Tuning a nanobody against a bacterial MerR-type protein

The target, a bacterial HTH merR-type domain-containing protein: MYAGGVLKRINGLTYDRLTYFVRAGYVRPKKIKRESLYYNDFSEEDVQLIKRAWRFISHHNVRTRAAFKRARKEGEDKQLSLNLR

The starting binder, a 124-residue nanobody: EVQLVESGGGLVRAGGSLRLSCAASLRTSRLVINAMGWFRQDPGKEREFVAAIMWYGGGTSYPDSVKGRFTISKDNARNAVYLQMNNLKPEDTAVYYCAVIVENPVLSKEFTYWGQGTQVTVSS

Predicted starting complex, target first:
């Protein structure tokens, strides 16, 4: 999924914020070259991580570093619950 | 579905300029534009890449044959892309096709749609 798709799925997220999350290392999408252009290809896991983090940032005023730390822990807890079922 | 409407082609003398336009209409809200671009083709030959622009971030790409003479630009609000062609040469004579790369972000599936083409003729 490329940047346009991510912005479509995550309400209120801007391109500049998404680019910052990648540049700062909070998410590491696959880089793809197509037709002499370079894209960030976000996995579904990347999208869910960003979505959880954005909820903390936008709705709870959590700072970016803390938001992603919480978002990663929330994702790990959900995956553990599914594995136990 | 996606529809593309090209305009701005015509006859021009060598050294002249033309500006091509292309507007994309997306019939569904499930698709997003990832990139737009221009290709050209002479009869009986394969399509040649001319220019592309990333819809987000605005990165551009050109082959050496047009670099410095052609400029691609976009208007995200109108879903439109433009090709400014300067210092035209007889070799630039072709049918020019607009292309759009769209994605369904739920399926992570990409599609390319093509316009009908517009004739550009450069006389010596």

The site joins the target's N-terminal loop and nearby helical residues, from Met1 to Tyr15, with two strands and their connecting loop, from Arg34 to Tyr39. Numbering runs sequentially along each chain, not by an antibody scheme. Every mutation is in the binder, and each candidate is built from and compared with the working design, the best so far. Nothing here is measured in a lab: structures and binding outcomes alike are computed.

1. Problem: Is binding diminished with isoleucine in place of Gly57 and alanine in place of Ser61, both in CDR2? Solution: Yes, predicted binding is diminished. Gly57 only grazes target Tyr15, while Ser61 rests against target Ser36 and Leu37. The candidate cannot be placed reliably on the target, and either the added bulk or the lost hydroxyl could be responsible.

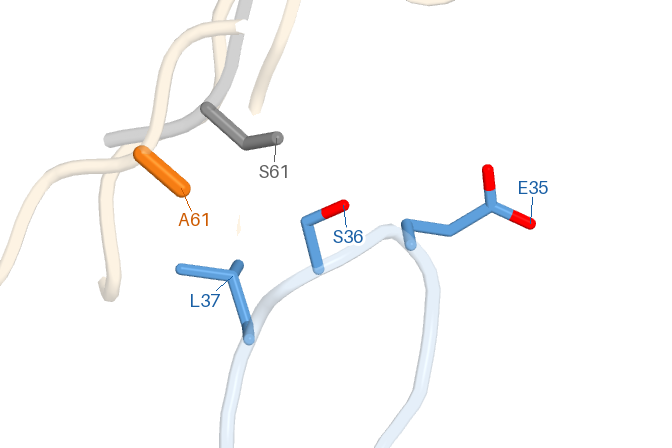
Alanine in place of Ser61, with the old side chain gray, the new one orange and target Glu35, Ser36 and Leu37 blue. In every panel, a dashed line is a polar contact in that particular model; the text follows the consensus of the predictions, so the two can differ.

2. Problem: Would aspartate in place of Ser29 and phenylalanine in place of Val32, both in CDR1, mature affinity? Solution: No, they erode computed affinity. The backbone of Ser29 hydrogen-bonds to target Lys8, and Val32 lies against target Gly4 and Lys8. No dependable complex emerges after the change. The ring may crowd the helix, but neither mutation is tested alone.

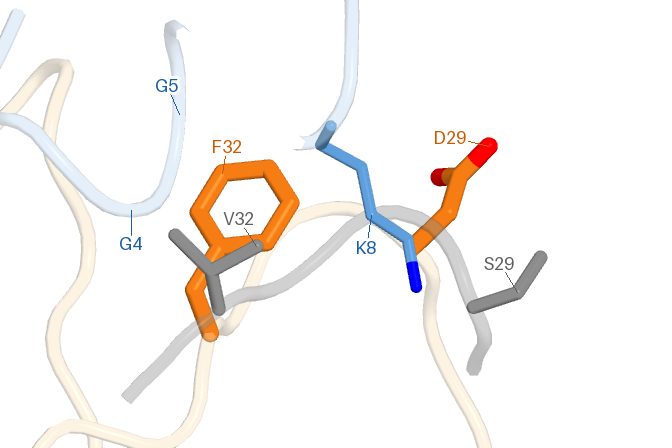
Phenylalanine in place of Val32 and aspartate in place of Ser29, with target Gly4, Gly5 and Lys8.

3. Problem: Tryptophan in place of Ser29 and alanine in place of CDR2's Thr60 would impair recognition. True? Solution: True, modelled recognition is impaired. Ser29 reaches target Lys8 through its backbone, and Thr60 merely brushes target Leu37. With the candidate's placement uncertain, these contacts do not explain the loss.

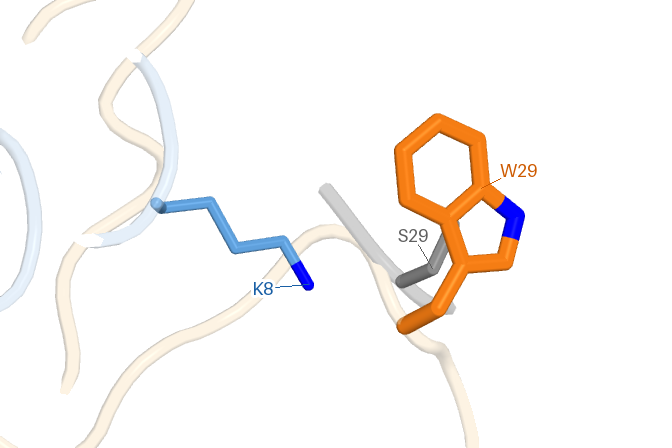
Tryptophan in place of Ser29, with target Lys8.

4. Problem: Does glutamine in place of Ser61 do anything to binding? Solution: Yes, it weakens predicted binding. Serine fits against target Ser36 and Leu37, whereas the glutamine candidate finds no convincing fit. This target loop may prefer serine's combination of small size and a hydroxyl.

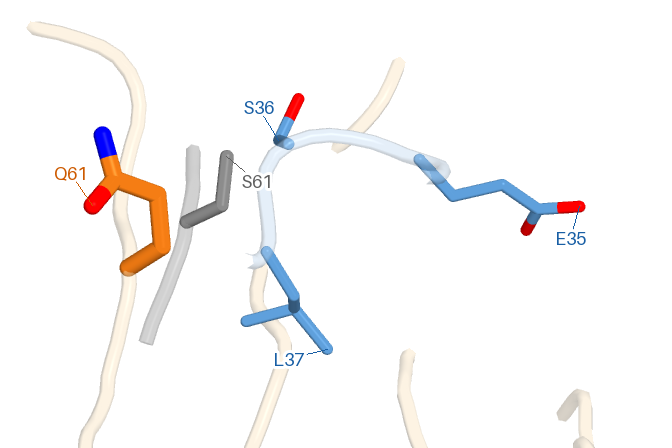
Glutamine in place of Ser61, with target Glu35, Ser36 and Leu37.

5. Problem: What is expected from threonine in place of Gly57 and leucine in place of CDR3's Glu110? Solution: Binding is expected to be impaired relative to the working design. Leucine cannot keep Glu110's salt bridge to target Arg34, and threonine adds bulk near target Tyr15. Either could matter, and the new contacts remain unresolved.

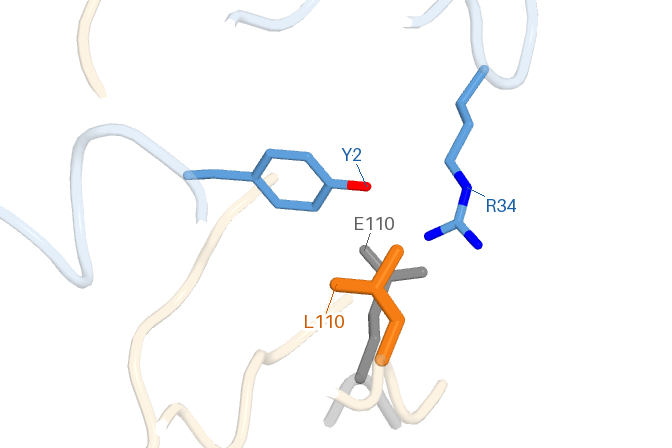
Leucine in place of Glu110, overlaid on the earlier design's pose, with target Tyr2 and Arg34.

6. Problem: Valine in place of Glu110 and aspartate in place of Thr112, both in CDR3: keep, cut or indifferent? Solution: Keep; predicted binding improves. Val110 gives up the salt bridge to target Arg34 and settles against target Tyr2, while Asp112 takes over the bridge from a position that had no stable contact. Elsewhere, binder Asn34 gains a hydrogen bond to the backbone of target Gly4, and binder Phe39 and Ile101 meet target Glu35 and Arg34, respectively. The pair plausibly works by adding a nonpolar contact while preserving the charge pairing. Both mutations enter the working design.

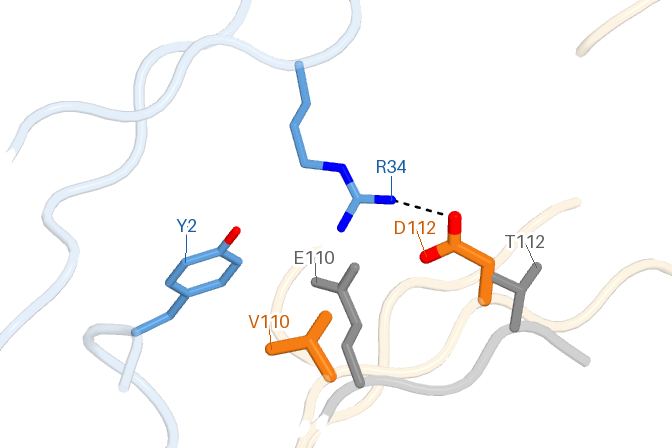
Valine in place of Glu110 and aspartate in place of Thr112, with target Tyr2 and Arg34.

7. Problem: Is binding diminished with asparagine in place of Ser29 and arginine in place of CDR3's Ser108? Solution: Yes, computed binding is diminished. Asn29 retains the backbone bond to target Lys8. Where Ser108 skims target Met1 and Arg9, Arg108 leans on Met1 and forms a salt bridge with target Glu44, but brings its positive charge close to Arg9. Binder Phe49 also loses touch with target Glu35, and binder Glu103 loses a hydrogen bond to the backbone of target Gly5. Repulsion and these losses may outweigh the new bridge.

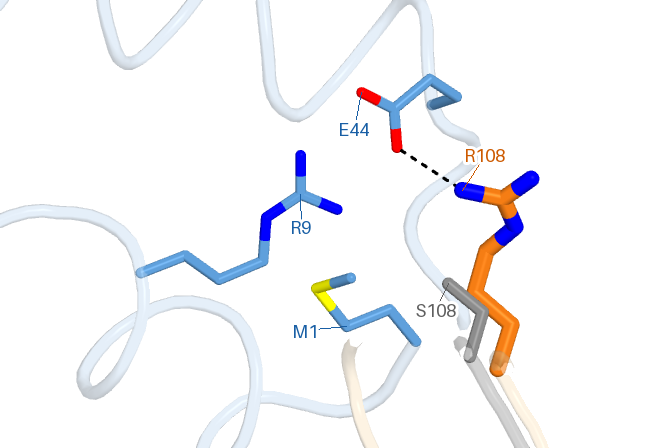
Arginine in place of Ser108, with target Met1, Arg9 and Glu44.

8. Problem: Would leucine in place of CDR3's Glu103 count as affinity-maturing? Solution: No, it sharply erodes predicted affinity. Glu103 lies against target Met1 and Tyr2 and hydrogen-bonds to the target backbone at Tyr2 and Gly5. Leucine's side chain cannot accept hydrogen bonds, which probably explains why no reliable binding arrangement appears.

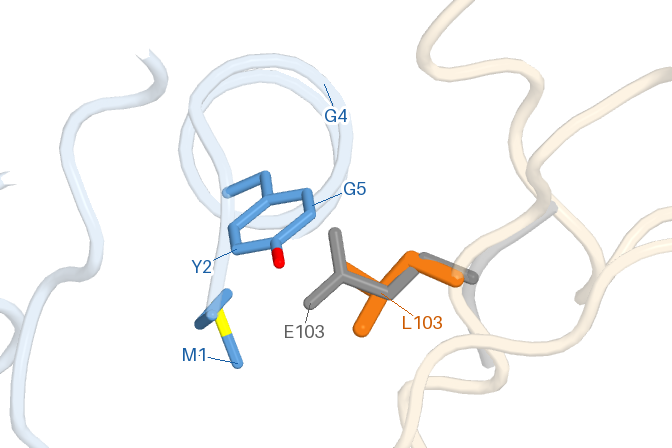
Leucine in place of Glu103, overlaid on the earlier design's pose, with target Met1, Tyr2, Gly4 and Gly5.

9. Problem: Leucine in place of Ile101 and valine in place of Pro105, both in CDR3, would impair recognition. True? Solution: Not true; recognition is predicted to improve. Ile101 touches only target Arg34, while Leu101 also reaches target Tyr2 and Tyr39. Val105 keeps proline's contacts with target Gly5, Lys8 and Arg9 but drops Met1, and binder Glu103 stops packing against target Tyr2. Leucine's different branching may suit the two aromatic rings, though the credit cannot be divided. Both mutations carry forward.

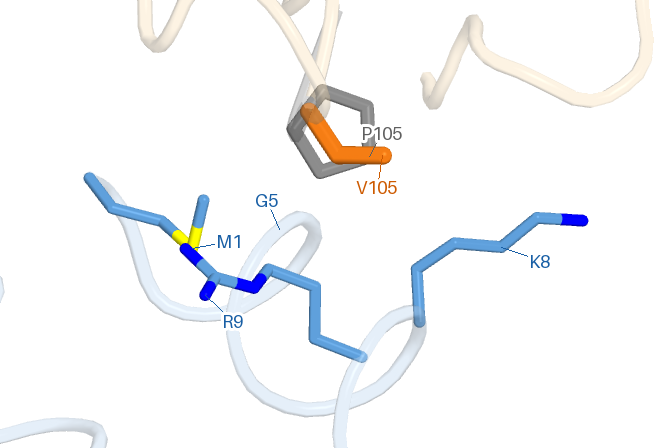
Valine in place of Pro105, with target Met1, Gly5, Lys8 and Arg9.

10. Problem: Do leucine in place of Ser61 and valine in place of Glu103 affect binding at all? Solution: Yes, they greatly weaken modelled binding. In the working design, both positions hydrogen-bond to the target backbone, Ser61 at Glu35 and Glu103 at Tyr2 and Gly5. The candidate has no trustworthy placement, plausibly because nonpolar side chains cannot supply those bonds.

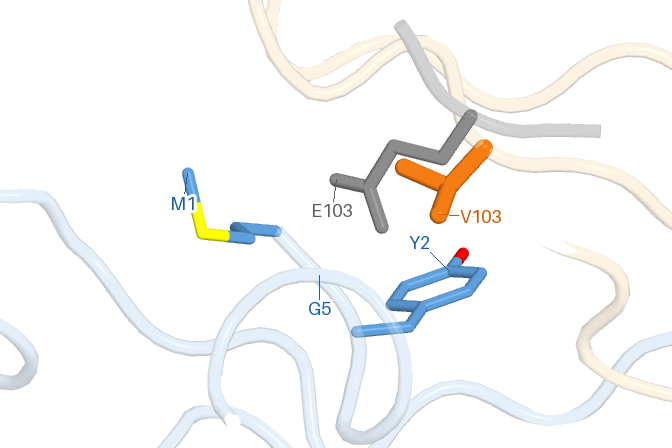
Valine in place of Glu103, with target Met1, Tyr2 and Gly5.

11. Problem: What is the outlook for leucine in place of CDR1's Asn34 and tryptophan in place of Glu103? Solution: Binding is expected to be severely impaired. Binder Asn34 sits against target Tyr2 and bonds to the backbone of target Gly4, near the bonds made by Glu103. Losing both amide and carboxylate while adding a bulky ring likely disrupts this network, although the resulting structure is uncertain.

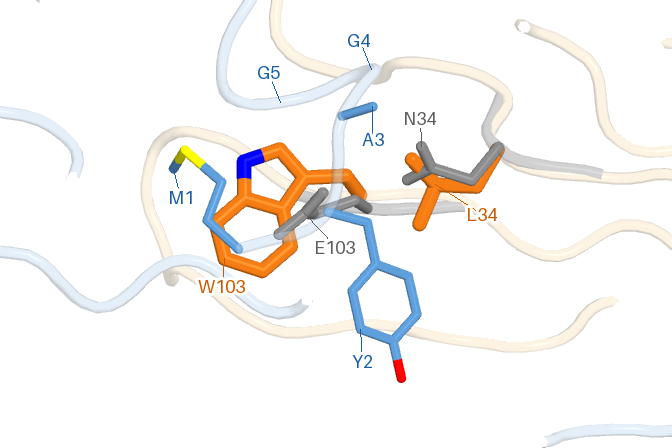
Leucine in place of Asn34 and tryptophan in place of Glu103, overlaid on the earlier design's pose, with target Met1 through Gly5.

12. Problem: What is the call on aspartate in place of Glu103: keep, cut or indifferent? Solution: Keep; computed binding improves. Asp103 preserves the bonds to the target backbone at Tyr2 and Gly5, still touches Met1, and now also nestles against Gly5. The same carboxylate on a shorter side chain seems to fit more snugly, even though binder Ala52 and Ser61 lose contact with target Leu37 and Ser36, respectively. Asp103 joins the working design.

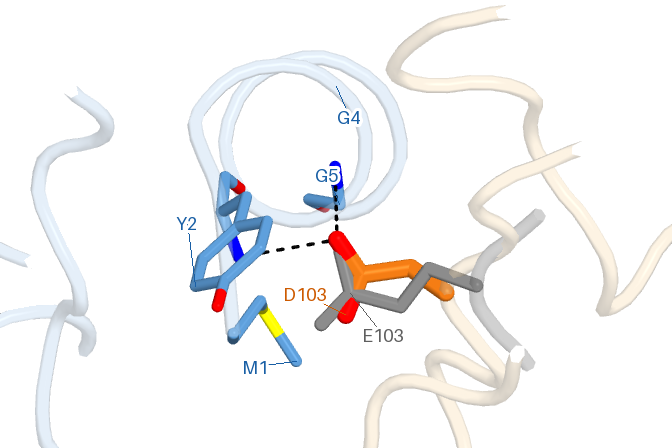
Aspartate in place of Glu103, with target Met1, Tyr2, Gly4 and Gly5.

13. Problem: Is binding diminished with phenylalanine in place of Asn34 and methionine in place of CDR2's Tyr56? Solution: Yes, predicted binding is greatly diminished. The mutations remove the amide beside the backbone of target Gly4 and the ring that covers target Gly4, Leu7 and Tyr15. Either loss could explain why the candidate lacks a well-defined position on the target.

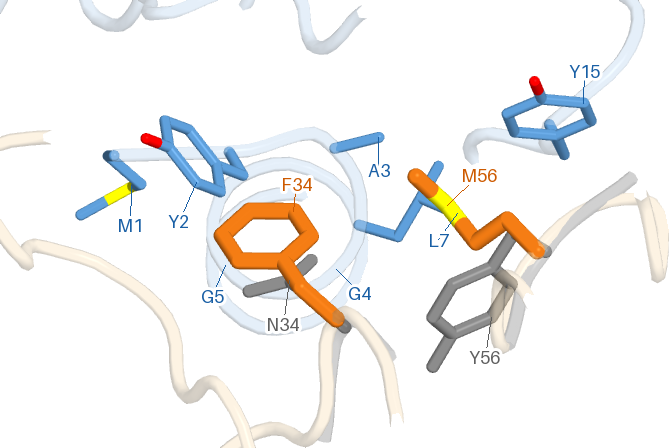
Phenylalanine in place of Asn34 and methionine in place of Tyr56, overlaid on the earlier design's pose, with target Tyr2, Gly4, Leu7 and Tyr15.

14. Problem: Would isoleucine in place of Asn34 and tryptophan in place of Gly57 mature affinity? Solution: No, modelled affinity falls steeply. Isoleucine has no polar group to offer the backbone of target Gly4, and tryptophan may strain CDR2 where glycine lightly meets target Tyr15. No credible complex is available to separate these possibilities.

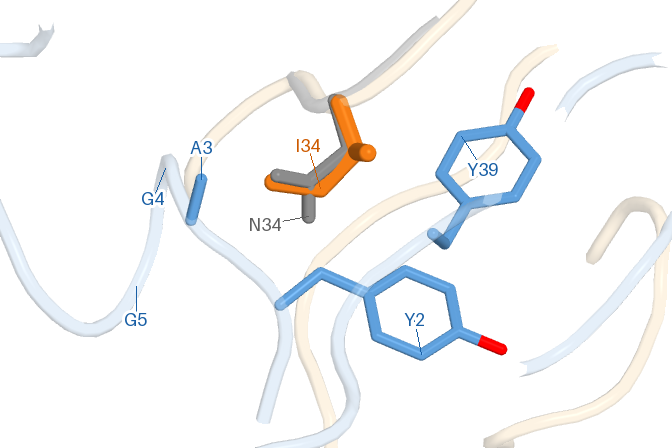
Isoleucine in place of Asn34, overlaid on the earlier design's pose, with target Tyr2, Gly4 and Tyr39.

15. Problem: Isoleucine in place of Val110 would impair recognition. True? Solution: Not true; predicted recognition stays about steady. The slightly larger side chain keeps the contact with target Tyr2 and extends to target Met1, with no evident benefit. The working design retains valine.

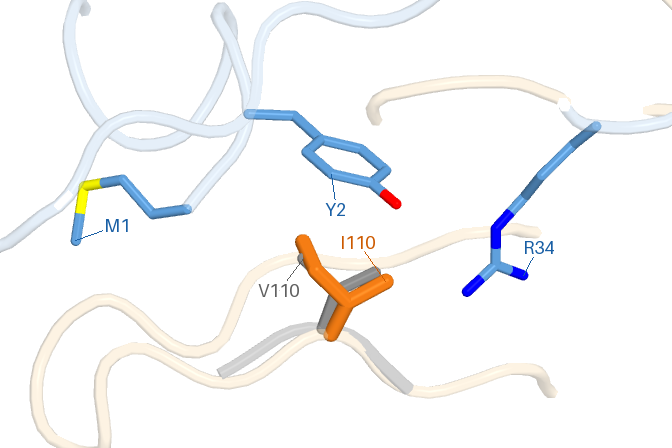
Isoleucine in place of Val110, with target Met1, Tyr2 and Arg34.

16. Problem: Do phenylalanine in place of Tyr56 and arginine in place of CDR3's Lys109 do anything to binding? Solution: Not really; the computed effect is neutral. Phe56 covers target Gly4, Leu7 and Tyr15 as tyrosine does, suggesting that the hydroxyl is dispensable. Neither residue at 109 makes a lasting target contact. The working design is unchanged.

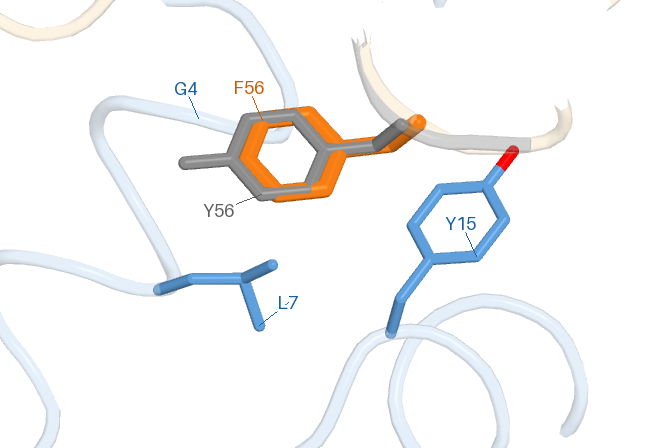
Phenylalanine in place of Tyr56, with target Gly4, Leu7 and Tyr15.

The best design overall is candidate 12, which carries Leu101, Asp103, Val105, Val110 and Asp112, all in CDR3. It is predicted to bind far better than the starting nanobody, and its interface is modelled with confidence.

Its sequence: EVQLVESGGGLVRAGGSLRLSCAASLRTSRLVINAMGWFRQDPGKEREFVAAIMWYGGGTSYPDSVKGRFTISKDNARNAVYLQMNNLKPEDTAVYYCAVLVDNVVLSKVFDYWGQGTQVTVSS

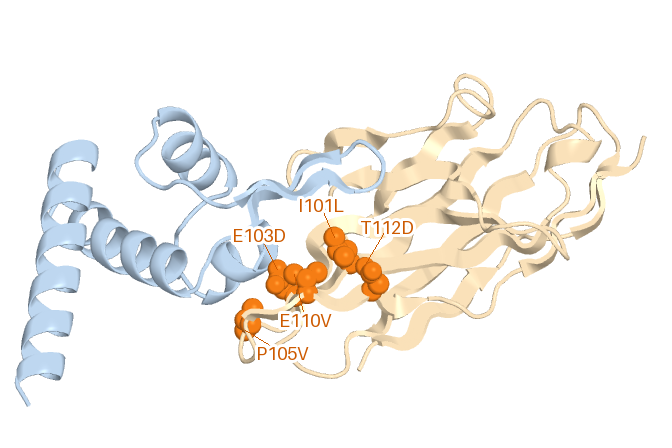
The final complex, with the target pale blue, the binder pale orange and the side chains that differ from the start as orange spheres.

What does this target want from a binder? The predictions favor short polar side chains that hydrogen-bond to its N-terminal backbone. The clearest case is binder position 103, where aspartate beats glutamate and leucine does far worse. Binder Asn34 appears to play a similar part, though it is only ever mutated alongside another residue.

Around that polar center, the predictions favor nonpolar packing: Leu101 against target Tyr2, Arg34 and Tyr39, Val105 along the helix, valine or isoleucine at 110 against target Tyr2, and an aromatic ring at 56. They also favor an acidic partner for target Arg34, supplied by Asp112, and serine at 61 beside the target's loop.

The changes to avoid, on these predictions, are hydrophobic replacements at binder positions 34 and 103 and larger side chains at 61. Replacing Gly57 or Ser29, or putting a positive charge near target Arg9, also looks risky, though that evidence comes only from paired mutations.